# A helical minibinder against a GDYXXLXY domain-containing protein

The binder covers a long, largely nonpolar helix at the N-terminus of its target, a GDYXXLXY domain-containing protein from Verrucomicrobiota, together with a neighbouring polar patch of strand and loop. The binder's first helix spans the patch and the end of the target helix, its second follows that helix, and its third touches both surfaces.

Target sequence: MKTLPFIIFGIAVLAQWAAPLYQIWTHEQVLAKGTLIKLKCGAPDPYDPLRGRYLAVRPNQSEAPVPAGMELQRGTPVYAVLDTGTDGFASISSLSLTPPASGDYLRVKAGYAYNGTTSIVWPFDRFYVNEKLAPEADKWFAENIRSAQGIIAEVRVLNGRAVLEDLSFDGKPFREILKERIK

Starting binder: DKKERILDFLEKIFEENDFFDKLFEIKYKFFFYFLGGGGKKAEKIAKILLKEDKKFLKETFEYIVETILD

Co-folded model of the target and the binder:
């Protein structure tokens, strides 16, 4: 009997069941223990607002200042230091190659530096809606696409990990909007 | 609501994560060794099983979440 292929097959079977449980557990830990930050986001595409079972999320800030002397390559993981303005919305104020000692931060990926800034790849770009809610989300967008403004991403951050908890449209949480429509 | 949040996250897990695509590919690759080294009949059966693996796994987790968190 070929013992190594059997062992690899068994590990793969265990991993397929264990991985979603671990991902749910870690996701829920960030939601339970993480600090809430709010990010202003751009409007959805009016011709394709719901792709598959998700809404594309694009924070307005796509670039961040590069500290003097910091050398960045495209795709370099860095820590983005978050500052909350007086309006209650967060932005990336600086980047660090090491975890900040205090304050709110998250891991992002840097792009090319240009004129003292670098582009930022946020660790989230999609807000998923489950299979049962997705049709109602489509109906809502068909009825409200031109008024779907003021998009806020509600994100939890914990030890540099970021989880997109919810979106809000004009101050109303998207999950509440959907729940009210399905009775 | 915690139930709806977890169901939304399951969409993300199974839609975005190429980990499962790679994992099923590995599982399929070694499935032939478990079935005695392959052959066209075994490969056809394994391909059918792999085709349904992701769907079955997702639906099973959705059922568990809907049942336990009610």
């Amino acid at each position: 009997m070929k013992t190594l292929p059997f062992i690899i097959f068994g590990i793969a079977v265990l991993a397929q069941w264990a991985a979603p449980l671990y991902q749910i557990w870690t996701h829920e830990q960030v939601l339970a223990k993480g600090t809430l930050i709010k990010l202003k986001c751009g409007a959805p595409d009016p011709y394709d607002p719901l792709r598959g079972r998700y809404l594309a999320v694009r924070p307005n800030q796509s670039e961040a200042p590069v500290p003097a002397g910091m050398e960045l390559q495209r795709g370099t993981p860095v820590y983005a230091v978050l500052d909350t303005g007086t309006d209650g919305f967060a932005s990336i104020s600086s980047l660090s190659l090491t975890p900040p000692a205090s304050g709110d931060y998250l891991r992002v990926k840097a792009g090319y530096a240009y004129n003292g800034t670098t582009s930022i790849v946020w660790p989230f770009d999609r807000f998923y809606v489950n299979e049962k809610l997705a049709p109602e989300a489509d109906k809502w967008f068909a009825e409200n696409i031109r008024s779907a403004q003021g998009i806020i991403a509600e994100v939890r951050v914990l030890n540099g990990r970021a989880v997109l908890e919810d979106l809000s449209f004009d101050g109303k949480p998207f999950r509440e909007i959907l729940k009210e429509r399905i009775k | 609501d915690k139930k709806e949040r977890i169901l939304d996250f399951l969409e993300k897990i199974f839609e975005e994560n190429d980990f499962f695509d790679k994992l099923f590919e590995i599982k399929y690759k070694f499935f032939f060794y478990f079935l005695g080294g392959g052959g066209k009949k075994a490969e056809k059966i394994a391909k059918i099983l792999l085709k349904e693996d992701k769907k079955f796994l997702k639906e099973t987790f959705e059922y568990i979440v809907e049942t336990i968190l009610d």

All structures and outcomes here are computational predictions, untested by experiment. Each step alters the template, the best design so far, and is judged against it. Substitutions always refer to the binder.

## The polar patch and the adjoining helix

Step 1 combines E16L and E66L. In the starting binder, E16 hydrogen-bonds to target Y128 and lies near target D125, while E66 forms a salt bridge with target K132. The variant ranks far lower. Neither leucine keeps a steady contact, suggesting that the lost polar interactions outweigh any relief of charge repulsion.

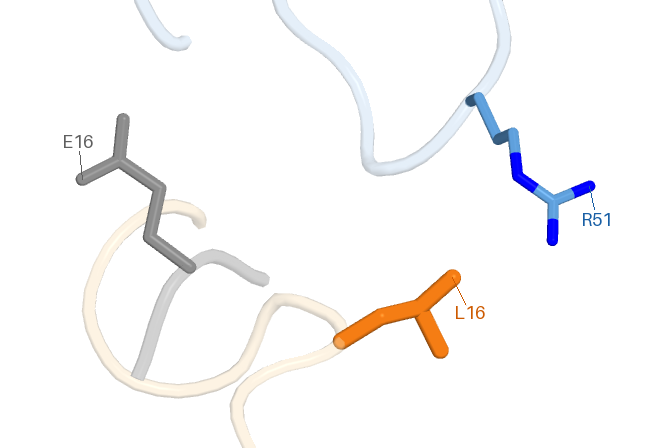
E16L near target R51, with the old binder laid onto the new pose, the old side chain gray, the new orange and the target residue blue. Throughout, dashed lines are the polar contacts of just the one model drawn; the description keeps to bonds found in a majority of the models.

Step 2 makes F9H and E11D. Binder F9 lies against target Q23, I24 and H27, and binder E11 touches target R53, Y128 and N130 and hydrogen-bonds to the E131 backbone. This design ranks much worse. It cannot be placed reliably on the target, so contacts offer no explanation.

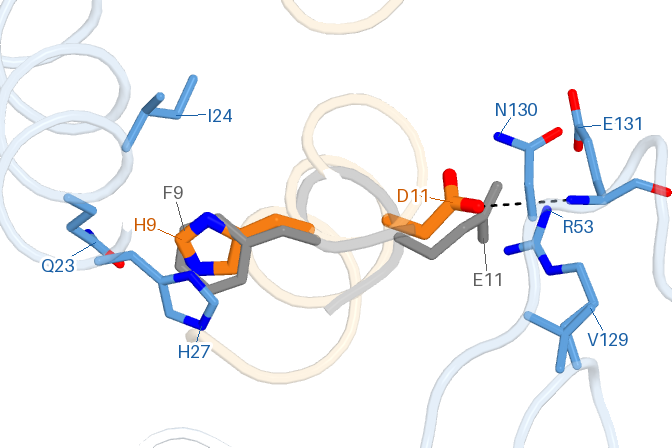
F9H and E11D among target Q23, I24, H27, R53, N130 and E131.

Step 3 pairs K12E, at a lysine resting on target Y128, with K27F, at one that touches target F9 and V13 and hydrogen-bonds to Q16. The result is a poorer predicted binder. The glutamate still meets the tyrosine, but the phenylalanine, now against target F9 and A12, loses the hydrogen bond, a plausible cost.

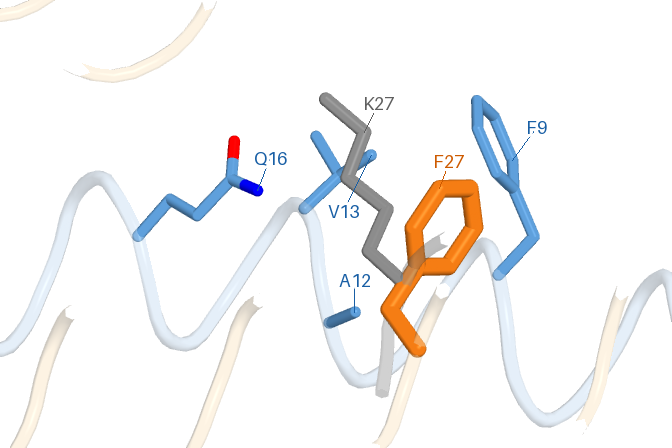
K27F beside target F9, A12, V13 and Q16.

In step 4, E4R replaces a hydrogen-bonding partner of target N130, and F31D a ring lying against target F9. The ranking falls sharply. The modelled arrangement is too uncertain to interpret, although a carboxylate would probably suit the nonpolar helix poorly.

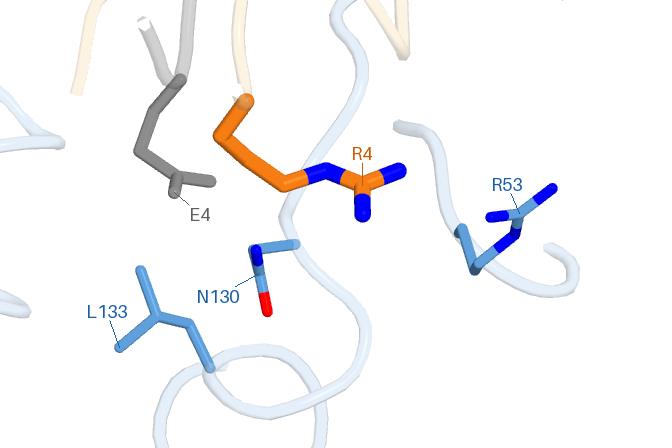
E4R with target R53, N130 and L133.

Step 5 tries F9L, at the ring contacting target Q23, I24 and H27, with K27F, at the lysine bonded to target Q16. The pair ranks far worse. No dependable placement emerges, and the two effects cannot be separated.

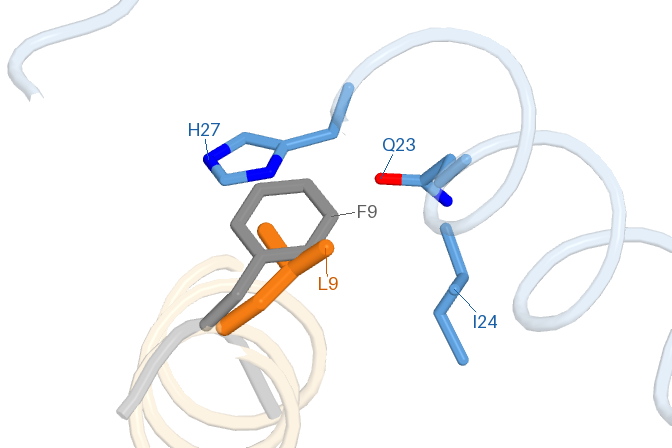
F9L beside target Q23, I24 and H27.

## Along the nonpolar helix

Step 6 makes F34L alone, where the binder's ring touches only target F6. The design ranks higher and becomes the template. The leucine reaches target K2, P5 and F6, with a backbone hydrogen bond to K2, so the smaller side chain may fit more closely against the start of the helix.

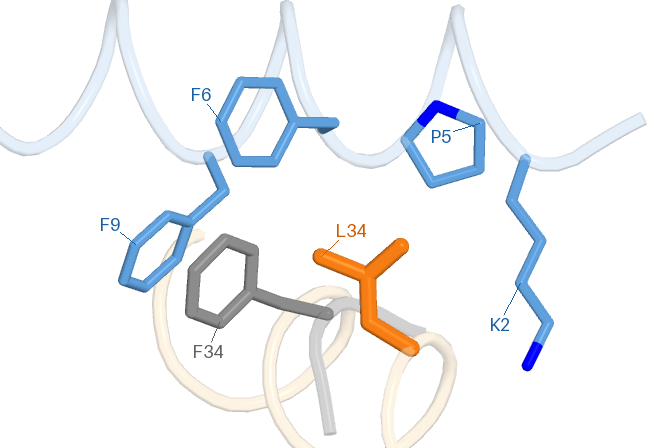
F34L with target K2, P5, F6 and F9.

Step 7, L23F, enlarges a side chain nestled among target A12, A15 and Q16. It ranks lower. Of those neighbours the ring retains only A15, and although contacts appear elsewhere, it seems too bulky for this shallow site.

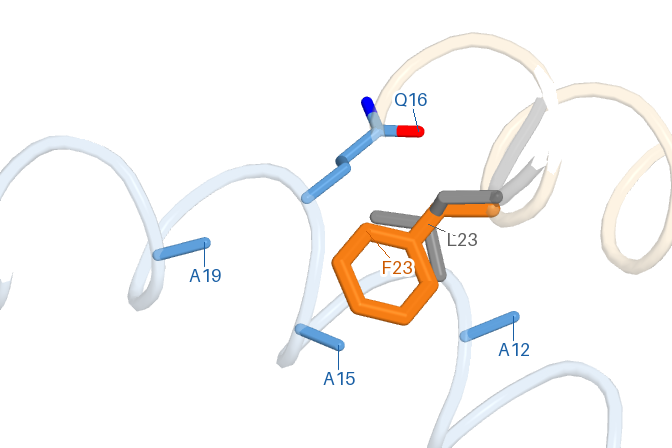
L23F beside target A12, A15, Q16 and A19.

Step 8 replaces the same leucine, against target A12, A15 and Q16, through L23K. This is a much poorer predicted binder. The lysine only grazes target Q16, and hydrogen bonds to target N130 disappear elsewhere. The alanine surface presumably offers nothing to compensate a charge.

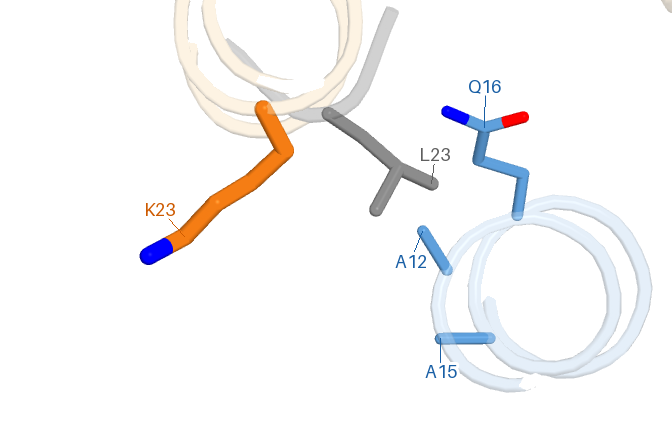
L23K with target A12, A15 and Q16.

## Around target Y128 and the middle of the helix

Step 9 joins D8N to K27F. Binder D8 touches target Y128 and V129, hydrogen-bonds to the backbone and side chain of N130, and forms a salt bridge with R175; binder K27 bonds to target Q16. The variant ranks far lower. Asparagine preserves the packing and backbone bond but loses the other polar links, while phenylalanine again gives up the bond to target Q16. Both losses may contribute.

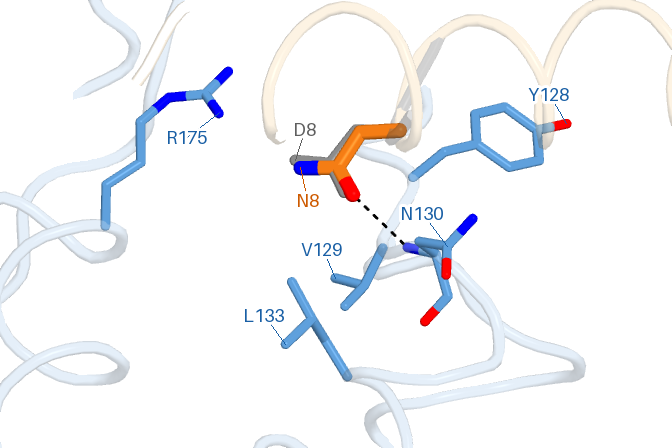
D8N among target Y128, V129, N130, L133 and R175.

Step 10, K12Q, removes the charge from a side chain resting on target Y128. The ranking is essentially unchanged, and the template is kept. Glutamine makes the same contact, which apparently needs no positive charge.

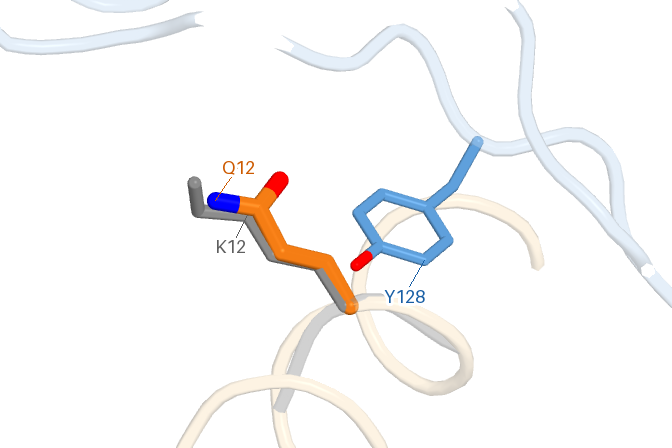
K12Q next to target Y128.

Step 11 introduces N17S, at a loop residue without steady target contact, and F20L, at a ring against target Q16 and P20. The design ranks better, and both substitutions are carried forward. Serine brushes target Q23 and leucine keeps P20, while binder L10 gains target I24 and binder E16 forms a salt bridge with target R126. A small resettling could explain the gain, but neither substitution can be credited alone.

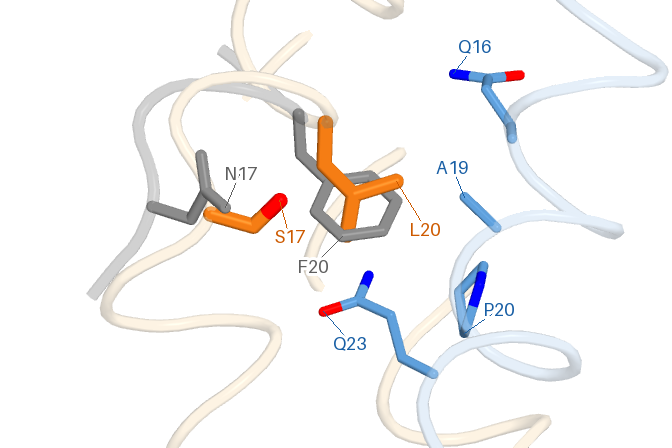
N17S and F20L with target Q16, A19, P20 and Q23.

Step 12 applies D8Y and E66V to the acids paired with target R175 and K132, respectively. The design ranks much worse. Tyrosine touches only target Y128, and valine has no steady partner. Losing the salt bridges and the aspartate's hydrogen bonds to target N130 is the likely cause.

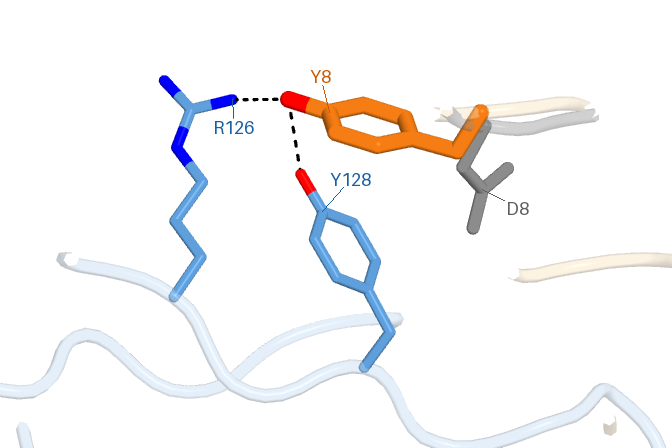
D8Y near target R126 and Y128, with the old binder laid onto the new pose.

Step 13 combines F9L, facing target Q23, I24 and H27, with K12E, facing target Y128. It ranks about level with the template, which stays. Leucine retains target I24 and H27, and glutamate retains Y128. This tolerance points to K27F as the liability in steps 3 and 5, although the template has since changed.

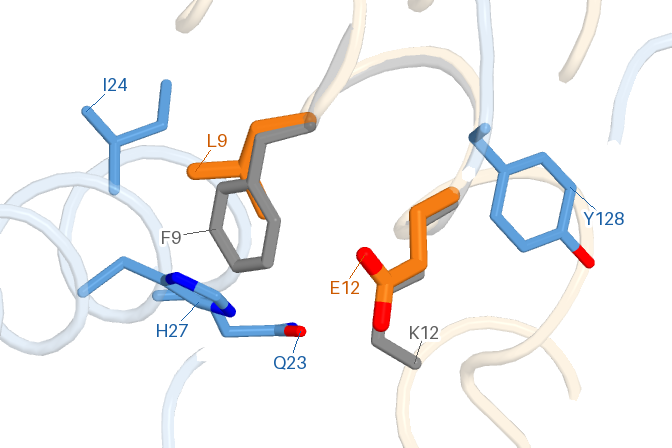
F9L and K12E with target Q23, I24, H27 and Y128.

## The target helix from P5 to L31

Step 14 makes L23I, where the leucine now touches target A15 and Q16, and F30Y, where the ring meets target P5 and I8. The result is a better predicted binder and the new template. Isoleucine adds target A12, as does binder K27, and tyrosine adds target F9. Fuller coverage of the helix probably helps, though each substitution's share is unknown.

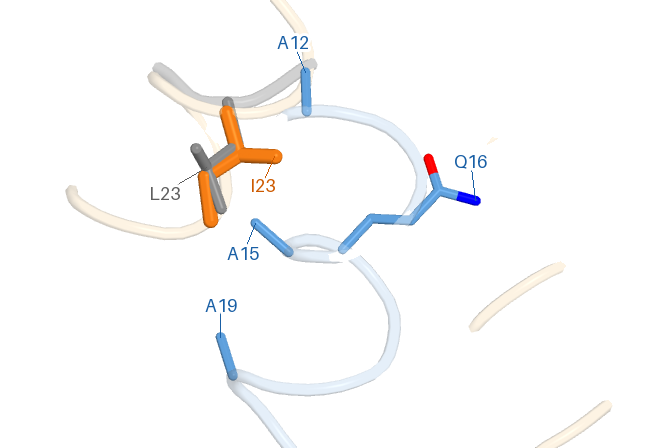
L23I beside target A12, A15, Q16 and A19.

In step 15, L20Q replaces the leucine on target P20, and L34K the one now on target P5, F6 and F9. The variant ranks far lower. Glutamine leaves the proline to hydrogen-bond with the backbone of target Q16, and lysine finds no lasting contact. The new bond seems a poor exchange for nonpolar packing.

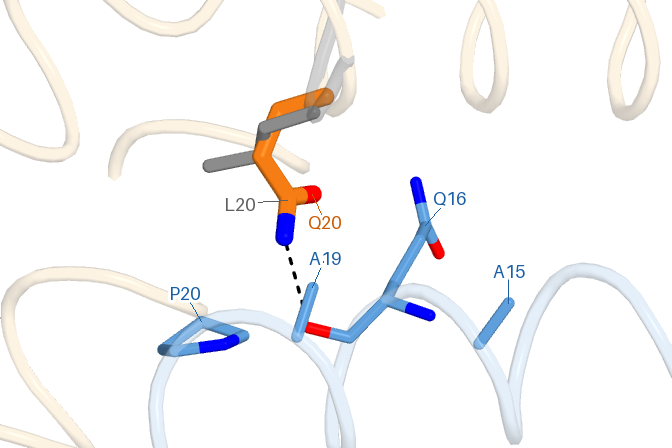
L20Q with target A15, Q16, A19 and P20.

Step 16 brings together R5P and Y30S. Binder R5 forms a salt bridge with target E28 and touches L31, while binder Y30 covers target P5, I8 and F9. The ranking drops steeply. Proline meets only target R175, and serine only target F9. Beyond the lost salt bridge and packing, proline may distort the binder's first helix.

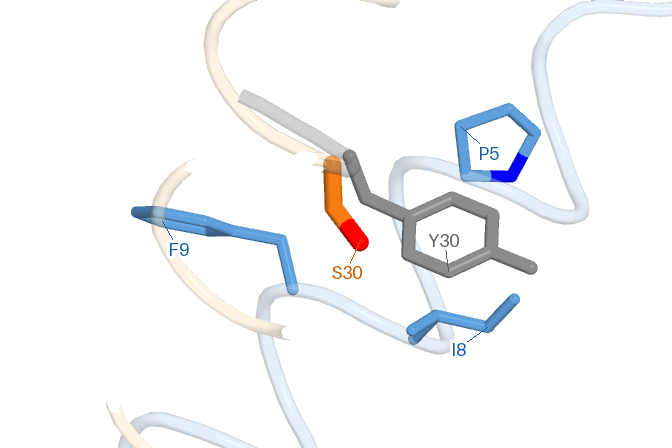
Y30S beside target P5, I8 and F9.

Step 17 combines L20F, at the leucine on target P20, with K27F, at the lysine that touches target F9, A12 and V13 and bonds to Q16. This is a far poorer predicted binder. Binder F20 reaches target Q16, A19 and P20, while binder F27 touches target F9, V13 and Q16 without the hydrogen bond. Binder D53 now bonds to target Q16, but binder I23 loses target A12, perhaps because the rings crowd this stretch.

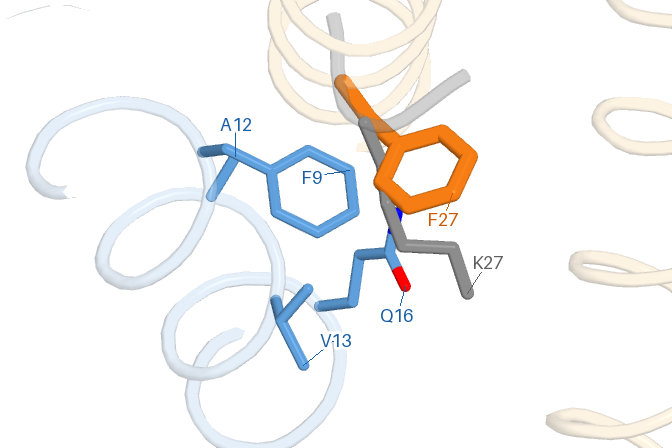
K27F with target F9, A12, V13 and Q16.

## The interface as a whole

The best design comes from step 14. It carries N17S, F20L, L23I, F30Y and F34L, ranks far higher than the start, and has a confidently predicted interface.

Final binder: DKKERILDFLEKIFEESDFLDKIFEIKYKYFFYLLGGGGKKAEKIAKILLKEDKKFLKETFEYIVETILD

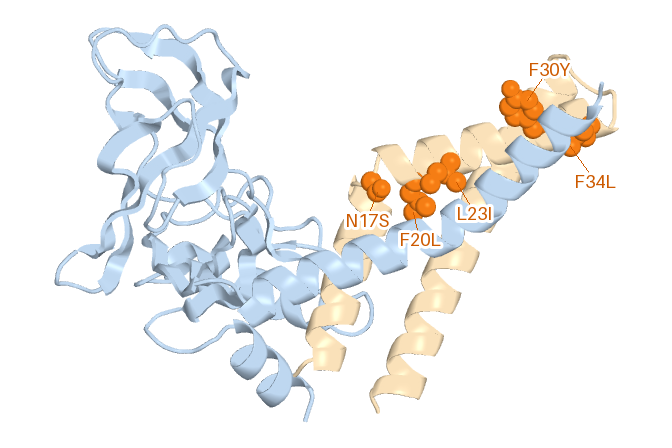
The final complex, with the target pale blue, the binder pale orange and side chains that differ from the start as orange spheres.

Along the target helix, the predictions favor nonpolar side chains of suitable size: leucine at binder positions 20 and 34, isoleucine or leucine at 23, and an aromatic ring at 30. They disfavor a ring or a lysine at 23. They also appear to favor binder K27, which combines packing with a hydrogen bond to target Q16; every design containing K27F ranks lower, though it is never tried alone. Binder F61 covers target W17, P20 and L21, but its role is untested.

On the polar surface, the predictions favor keeping binder D8 against target N130 and R175, and binder R5, E16 and E66 paired with target E28, R126 and K132, respectively, although this evidence comes from paired substitutions. Binder positions 9 and 12 are more permissive, accepting leucine at the former and glutamine or glutamate at the latter. Overall, the predictions argue against trading salt bridges for hydrophobic side chains, or replacing the leucines that face the nonpolar helix with polar ones.